The target is holo-[acyl-carrier-protein] synthase from the Terrabacteria group.

Target sequence: MIVGVGIDVVDIGRFAETLERTPALAERVFTPDERKRSIPSQAARFAAKEALAKALGAPVGLQWHDAEVVRDDAGRPWFSVRGTVERRCAVLGVVKVHLSLSHDAGVASAMVVLEGDGTGIDPMGHRPGAATGLRETRPPDDERSVEGTTR

Starting minibinder sequence: METYEKDGYRIEFEEDSFLRVPTKKDLKEVKAAVAELRNKGLRVAVLEHGSPDKPRYVVRVVPNENMSDEEAIKLAKDVFSR

All structures and outcomes described here are computed predictions, and none has been confirmed by experiment.

## Mutant 1

F13W/G50V/P52V alters the binder's first strand and a loop, whose original contacts are unknown because the starting design cannot be placed reliably on the target. Carrying these substitutions, the binder is predicted to bind worse than the starting design, which remains the parent sequence. The mutant's placement is also uncertain, so contacts offer no explanation.

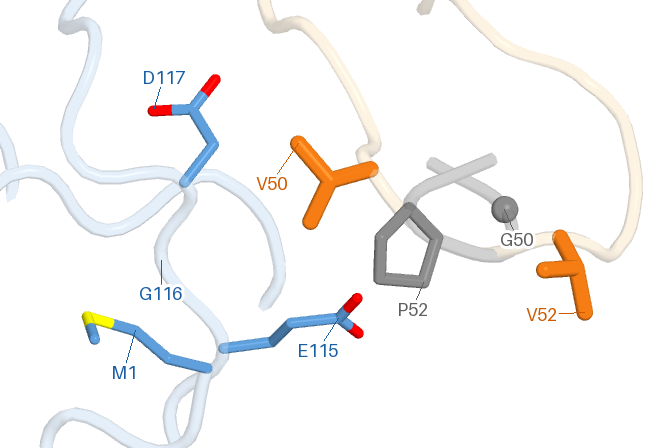
P52V and G50V near target Met1, Glu115 and Asp117, with the old binder laid onto the new pose, old side chains gray, new ones orange and target residues blue. Here and below, any dashes link polar atoms that lie close in one sampled model; only those that persist from model to model count as bonds in the text.

## Mutant 2

V46Y/H49I/R60W changes the third strand, the following loop and the fourth strand, again with no known prior contacts. Together the substitutions make predicted binding far stronger, and this mutant becomes the parent sequence. Binder Tyr46 rests against target Val95, and Ile49 grazes target Trp78 and Glu86. Binder Trp60 hydrogen-bonds to target Glu86 and covers that residue along with Arg87, Ala90 and Ile121. An indole, offering a donor and a broad nonpolar face, plausibly suits this mixed surface, although its contribution is not isolated.

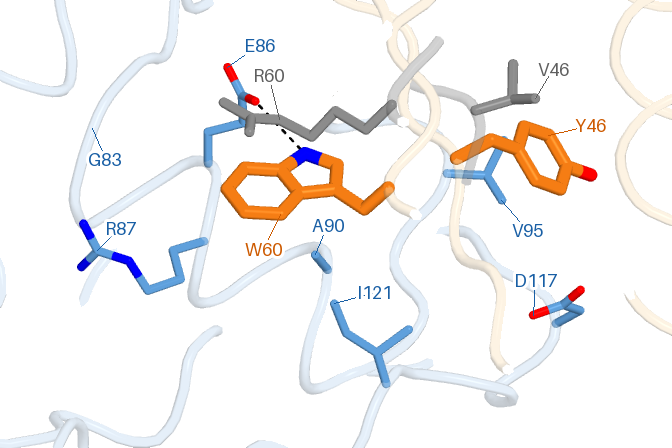
R60W and V46Y with target Glu86, Arg87, Ala90, Val95 and Ile121.

## Mutant 3

E15V/R20G replaces binder Glu15, which brushes target Thr132, and Arg20, which forms a salt bridge with target Glu86. With both in place, the target is expected to be engaged worse than by the parent sequence. Neither new residue holds a contact, the binder shifts, and its Trp60 loses the hydrogen bond to target Glu86. Leaving that carboxylate without these partners is a likely cause.

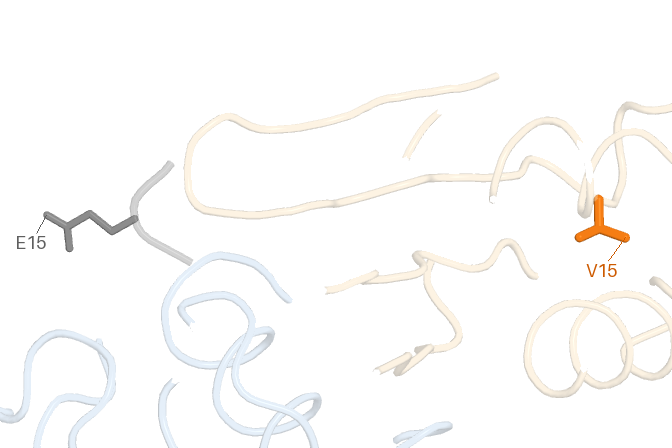
E15V, with the old binder laid onto the new pose and no target residue near enough to draw.

## Mutant 4

I49Y/K54E changes binder Ile49, at the edge of target Trp78 and Glu86, and Lys54, which pairs with target Asp73. The computed result for binding is a loss relative to the parent sequence. Both positions lose contact and the pose moves. Charge reversal near target Asp72 and Asp73 may be unfavorable, or the larger tyrosine may fit poorly.

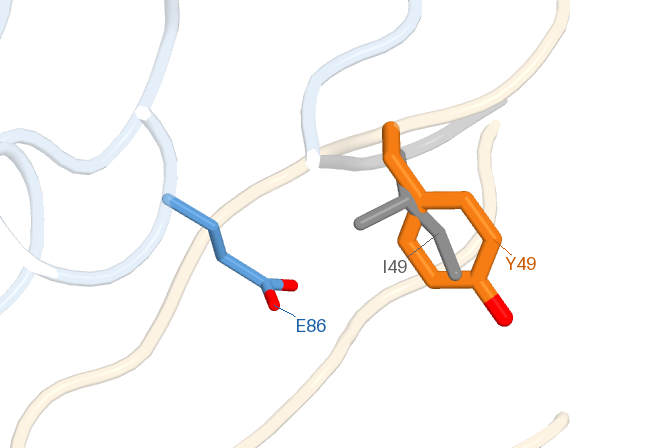
I49Y with target Glu86.

## Mutant 5

R20Q/R43M/L47T alters three binder contacts: Arg20 with target Glu86, Arg43 with the backbone of target Asp122, and Leu47 with target Glu86, Cys89, Val94 and Val95. In the modelled complex, this change greatly reduces affinity. The pose shifts, Gln20 only hydrogen-bonds to target Glu86, and Met43 lies against target Ile121 and Asp122. Binder Thr47 hydrogen-bonds to the backbone of target Val94, probably a poor exchange for leucine's hydrophobic packing.

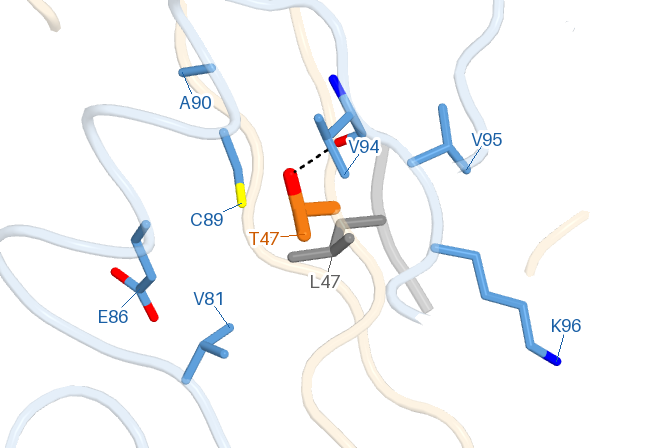
L47T with target Glu86, Cys89, Val94 and Val95.

## Mutant 6

F13I/D16A/S51A replaces binder Phe13, which has no stable contact, Asp16, which skims target Pro123 and His126, and Ser51, which rests on target Trp78. Carrying these substitutions, the binder is predicted to bind like the parent sequence, which is retained. Binder Ile13 and Ala16 make no lasting contact, while Ala51 still meets target Trp78, suggesting that the serine hydroxyl is dispensable.

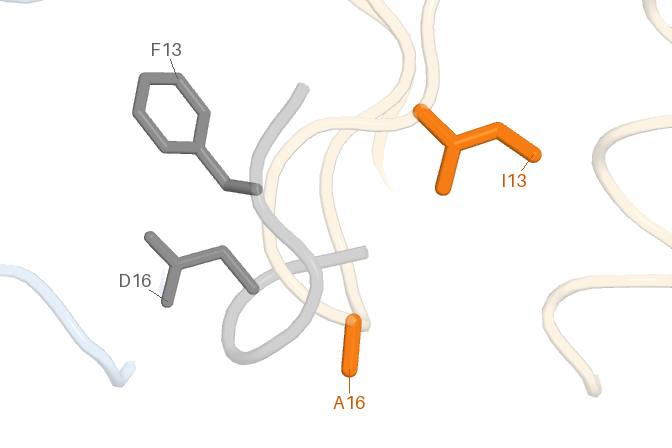
D16A and F13I, with the old binder laid onto the new pose and no target residue within drawing range.

## Mutant 7

E14L/V44I/L47A changes binder Glu14, without steady contact, Val44, which grazes target Thr119 and Ile121, and Leu47, seated by target Cys89 and Val95. The combination makes modelled binding far weaker. Binder Leu14 and Ile44 behave like their predecessors, but Ala47 reaches only target Val95 and the pose shifts. As in mutant 5, shortening position 47 probably leaves a hydrophobic site underfilled.

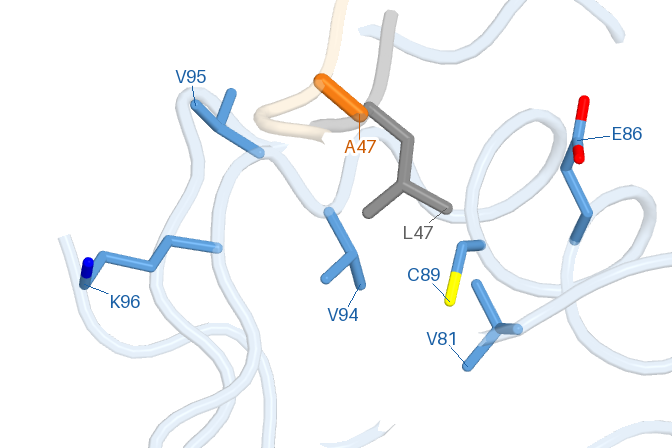
L47A with target Val81, Glu86, Cys89, Val94 and Val95.

## Mutant 8

S17G/R43Q replaces binder Ser17, which holds no contact, and Arg43, which hydrogen-bonds to the backbone of target Asp122. With both in place, the target is predicted to be engaged better, and this mutant becomes the parent sequence. Binder Gln43 keeps the hydrogen bond and adds packing against target Ile121. Binder Gly17 has no partner, but Phe18 and Val62 now reach target Gly125, while Lys54 loses its salt bridge. A closer fit along this target loop may explain the gain, though either substitution could be responsible.

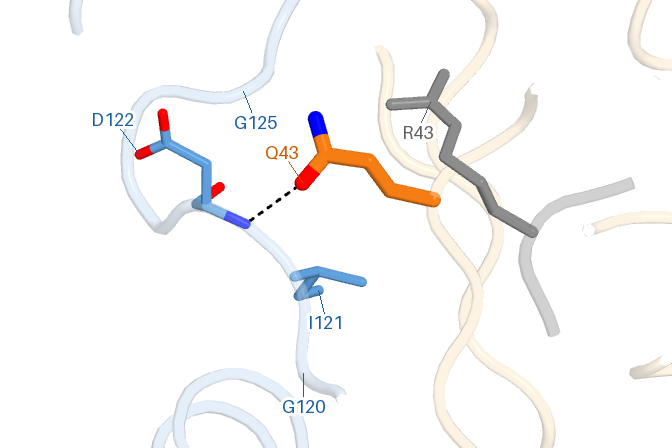
R43Q with target Gly120, Ile121, Asp122 and Gly125.

## Mutant 9

I49S/G50D/W60Y alters binder Ile49 and Gly50, both at the fringe of target Trp78, and Trp60, which spans target Glu86, Arg87, Ala90 and Ile121. For predicted binding, the result is a loss relative to the parent sequence. Binder Tyr60 keeps the hydrogen bond to target Glu86 but no longer covers Arg87. Binder Ser49 loses contact and Asp50 stays marginal. The smaller ring may contribute, as may the more polar loop.

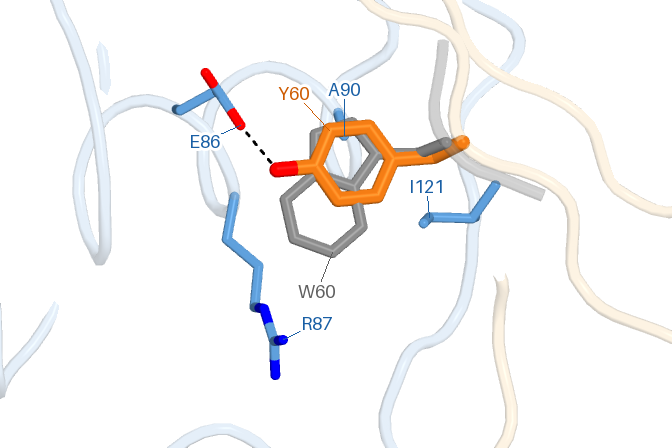
W60Y with target Glu86, Arg87, Ala90 and Ile121.

## Mutant 10

Y46V/G50L reverts binder Tyr46, which lies against target Val95, and enlarges Gly50 beside target Trp78. In the modelled complex, this is an affinity-reducing change. Binder Val46 only brushes target Val94 and Val95, and Arg38 loses its hydrogen bond to the backbone of target Thr119. Although Leu50 gains packing against target Trp78, losing the aromatic ring or glycine's backbone freedom apparently costs more.

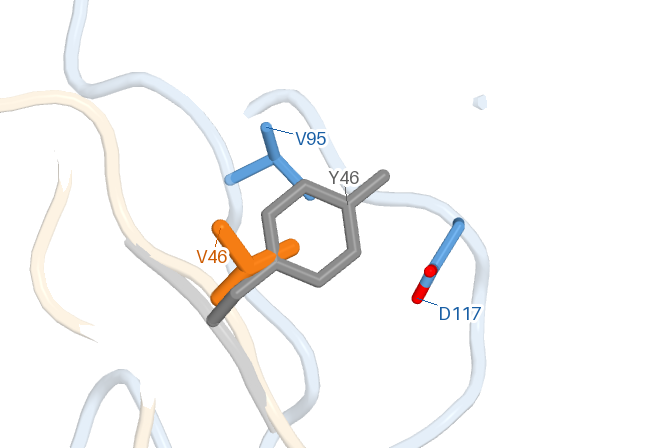
Y46V with target Val95 and Asp117.

## Mutant 11

F18W/E48W changes binder Phe18, which contacts target Arg87, Ile121 and Gly125, and Glu48, which makes a salt bridge with target Lys96 and a backbone hydrogen bond with target Val95. Carrying both tryptophans, the binder is expected to bind like the parent sequence, and neither is kept. Binder Trp18 trades target Gly125 for Pro123. Binder Trp48 retains the backbone bond and still lies along target Lys96, so the salt bridge appears replaceable.

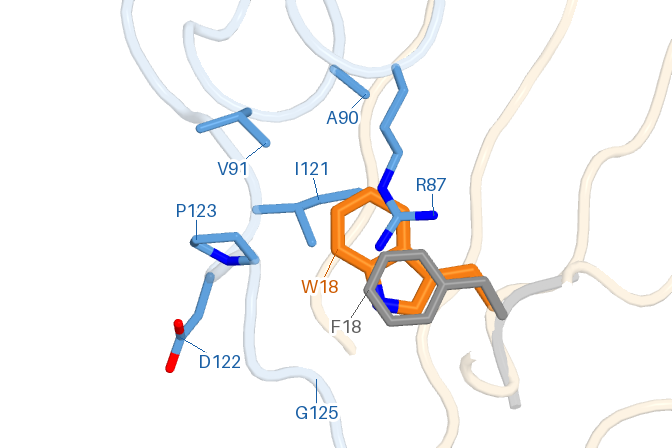
F18W with target Arg87, Ile121, Pro123 and Gly125.

## Mutant 12

Q43M/E48D/P52Y replaces binder Gln43, at target Ile121 and Asp122, Glu48, at target Val95 and Lys96, and Pro52, on target Trp78. The substitutions make predicted binding essentially no different, and the parent sequence stands. Binder Met43 packs without the hydrogen bond, Asp48 preserves glutamate's interactions, and Tyr52 spreads over target Arg76, Trp78 and Lys96. These positions may be tolerant, or gains and losses may cancel.

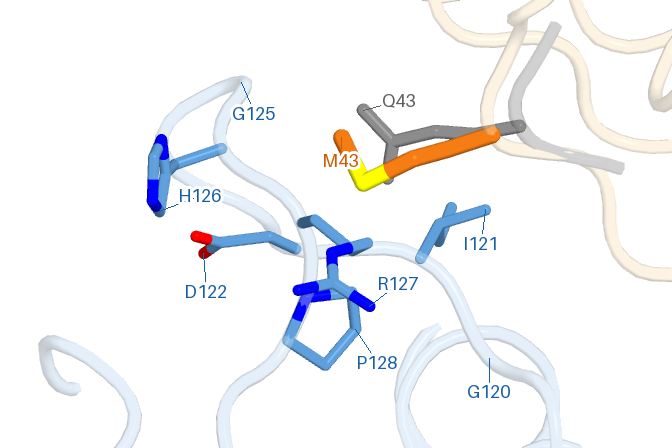
Q43M with target Gly120, Ile121, Asp122 and Gly125.

## Mutant 13

P63D/E65Q alters a binder loop in which Pro63 has no stable contact and Glu65 rests on target Pro128. With these in place, the target is predicted to be engaged worse than by the parent sequence. Neither new residue holds the target, and binder Phe18 leaves target Ile121 and Gly125, although Glu14 gains a salt bridge to target Arg87. Removing proline may loosen the loop and disturb nearby packing.

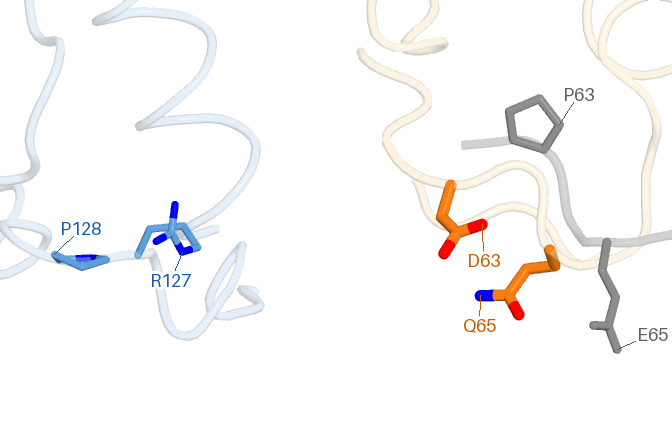
E65Q and P63D with target Arg127 and Pro128.

## Mutant 14

A45N/L47M/G50F changes binder Ala45, against target Ala90, Leu47, in the site around target Cys89, and Gly50, near target Trp78. The computed result is a loss of binding relative to the parent sequence. Yet binder Asn45 hydrogen-bonds to the target backbone at Ala90 and Thr119, Met47 meets target Val81, Cys89 and Val95, and Phe50 packs broadly around target Trp78. These contacts do not explain the loss, though those given up by binder Phe18, Arg38 and Ser51 suggest that added bulk disturbs the fit.

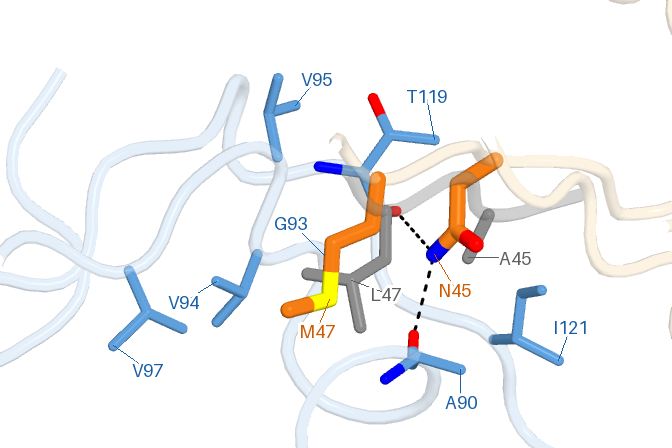
L47M and A45N with target Ala90, Val95, Thr119 and Ile121.

## Mutant 15

F18L/Q43N/P52H replaces binder Phe18, on target Arg87, Ile121 and Gly125, Gln43, at target Ile121 and Asp122, and Pro52, on target Trp78. In the modelled complex, the change is roughly affinity-neutral and is not carried forward. Binder Leu18 touches only target Pro123 and His52 makes glancing contacts, while Asn43 hydrogen-bonds to the target backbone at Gly120 and Asp122. These bonds, with new salt bridges from binder Glu14 and Lys54, may offset the reduced packing.

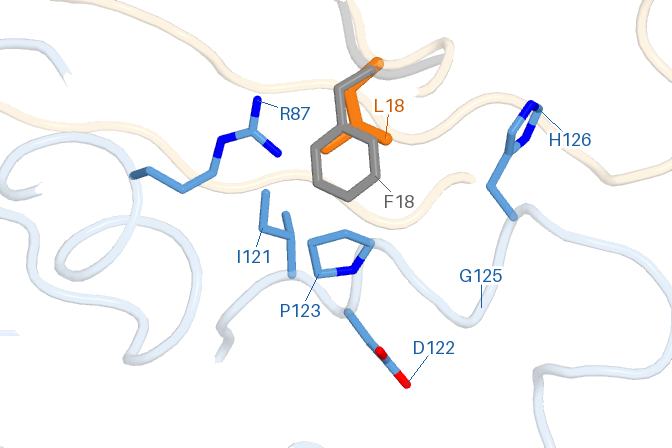
F18L with target Arg87, Ile121, Pro123 and Gly125.

## Mutant 16

Y46I/L47Y changes binder Tyr46, on target Val95, and Leu47, among target Glu86, Cys89, Val94 and Val95. Carrying this pair, the binder is predicted to bind far worse than the parent sequence. Binder Ile46 still meets target Val95, and Tyr47 reaches target Val81 and Val97 while leaving Val94. Binder Val58 and Arg38 lose interactions with target Glu86 and Thr119, respectively. Tyrosine may be too large or polar for position 47, although the loss of the ring at 46 could also matter.

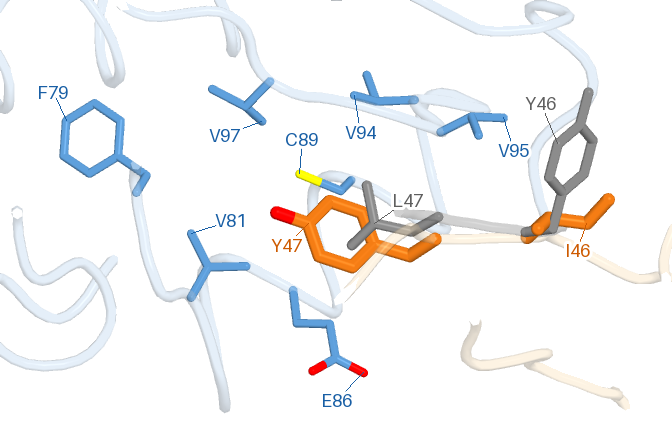
L47Y and Y46I with target Val81, Glu86, Cys89, Val95 and Val97.

## What the predictions favor

The best design overall is mutant 8, which carries S17G/R43Q/V46Y/H49I/R60W. Its interface is modelled confidently, and it is predicted to bind far better than the starting design.

Final sequence: METYEKDGYRIEFEEDGFLRVPTKKDLKEVKAAVAELRNKGLQVAYLEIGSPDKPRYVVWVVPNENMSDEEAIKLAKDVFSR

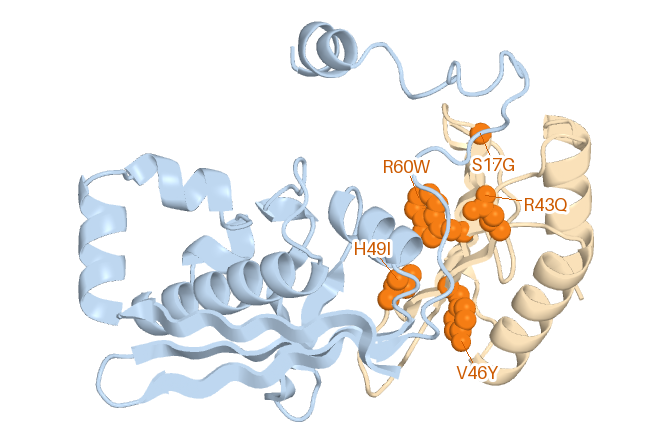
The final complex, with the target pale blue, the binder pale orange and side chains that differ from the start as orange spheres.

The predictions favor a binder whose third strand hydrogen-bonds to target Val95 through the backbone of position 48, with a medium-sized hydrophobic side chain, leucine, at 47, an aromatic ring at 46 and a small residue at 45. At the target helix, they favor binder Trp60 and Arg20, which together cover Glu86 and satisfy its carboxylate. At target Ile121 and Asp122, an uncharged side chain such as glutamine serves at binder position 43, in company with Gly17. Binder positions 18, 48, 51 and 52 appear more permissive.

The predictions weigh most heavily against smaller, polar or aromatic replacements for binder Leu47. They also disfavor removing Arg20, shrinking Trp60, or replacing Ile49, Gly50 or the Pro63 and Glu65 pair, even where new contacts appear. Because every mutant combines substitutions, each of these preferences remains an inference.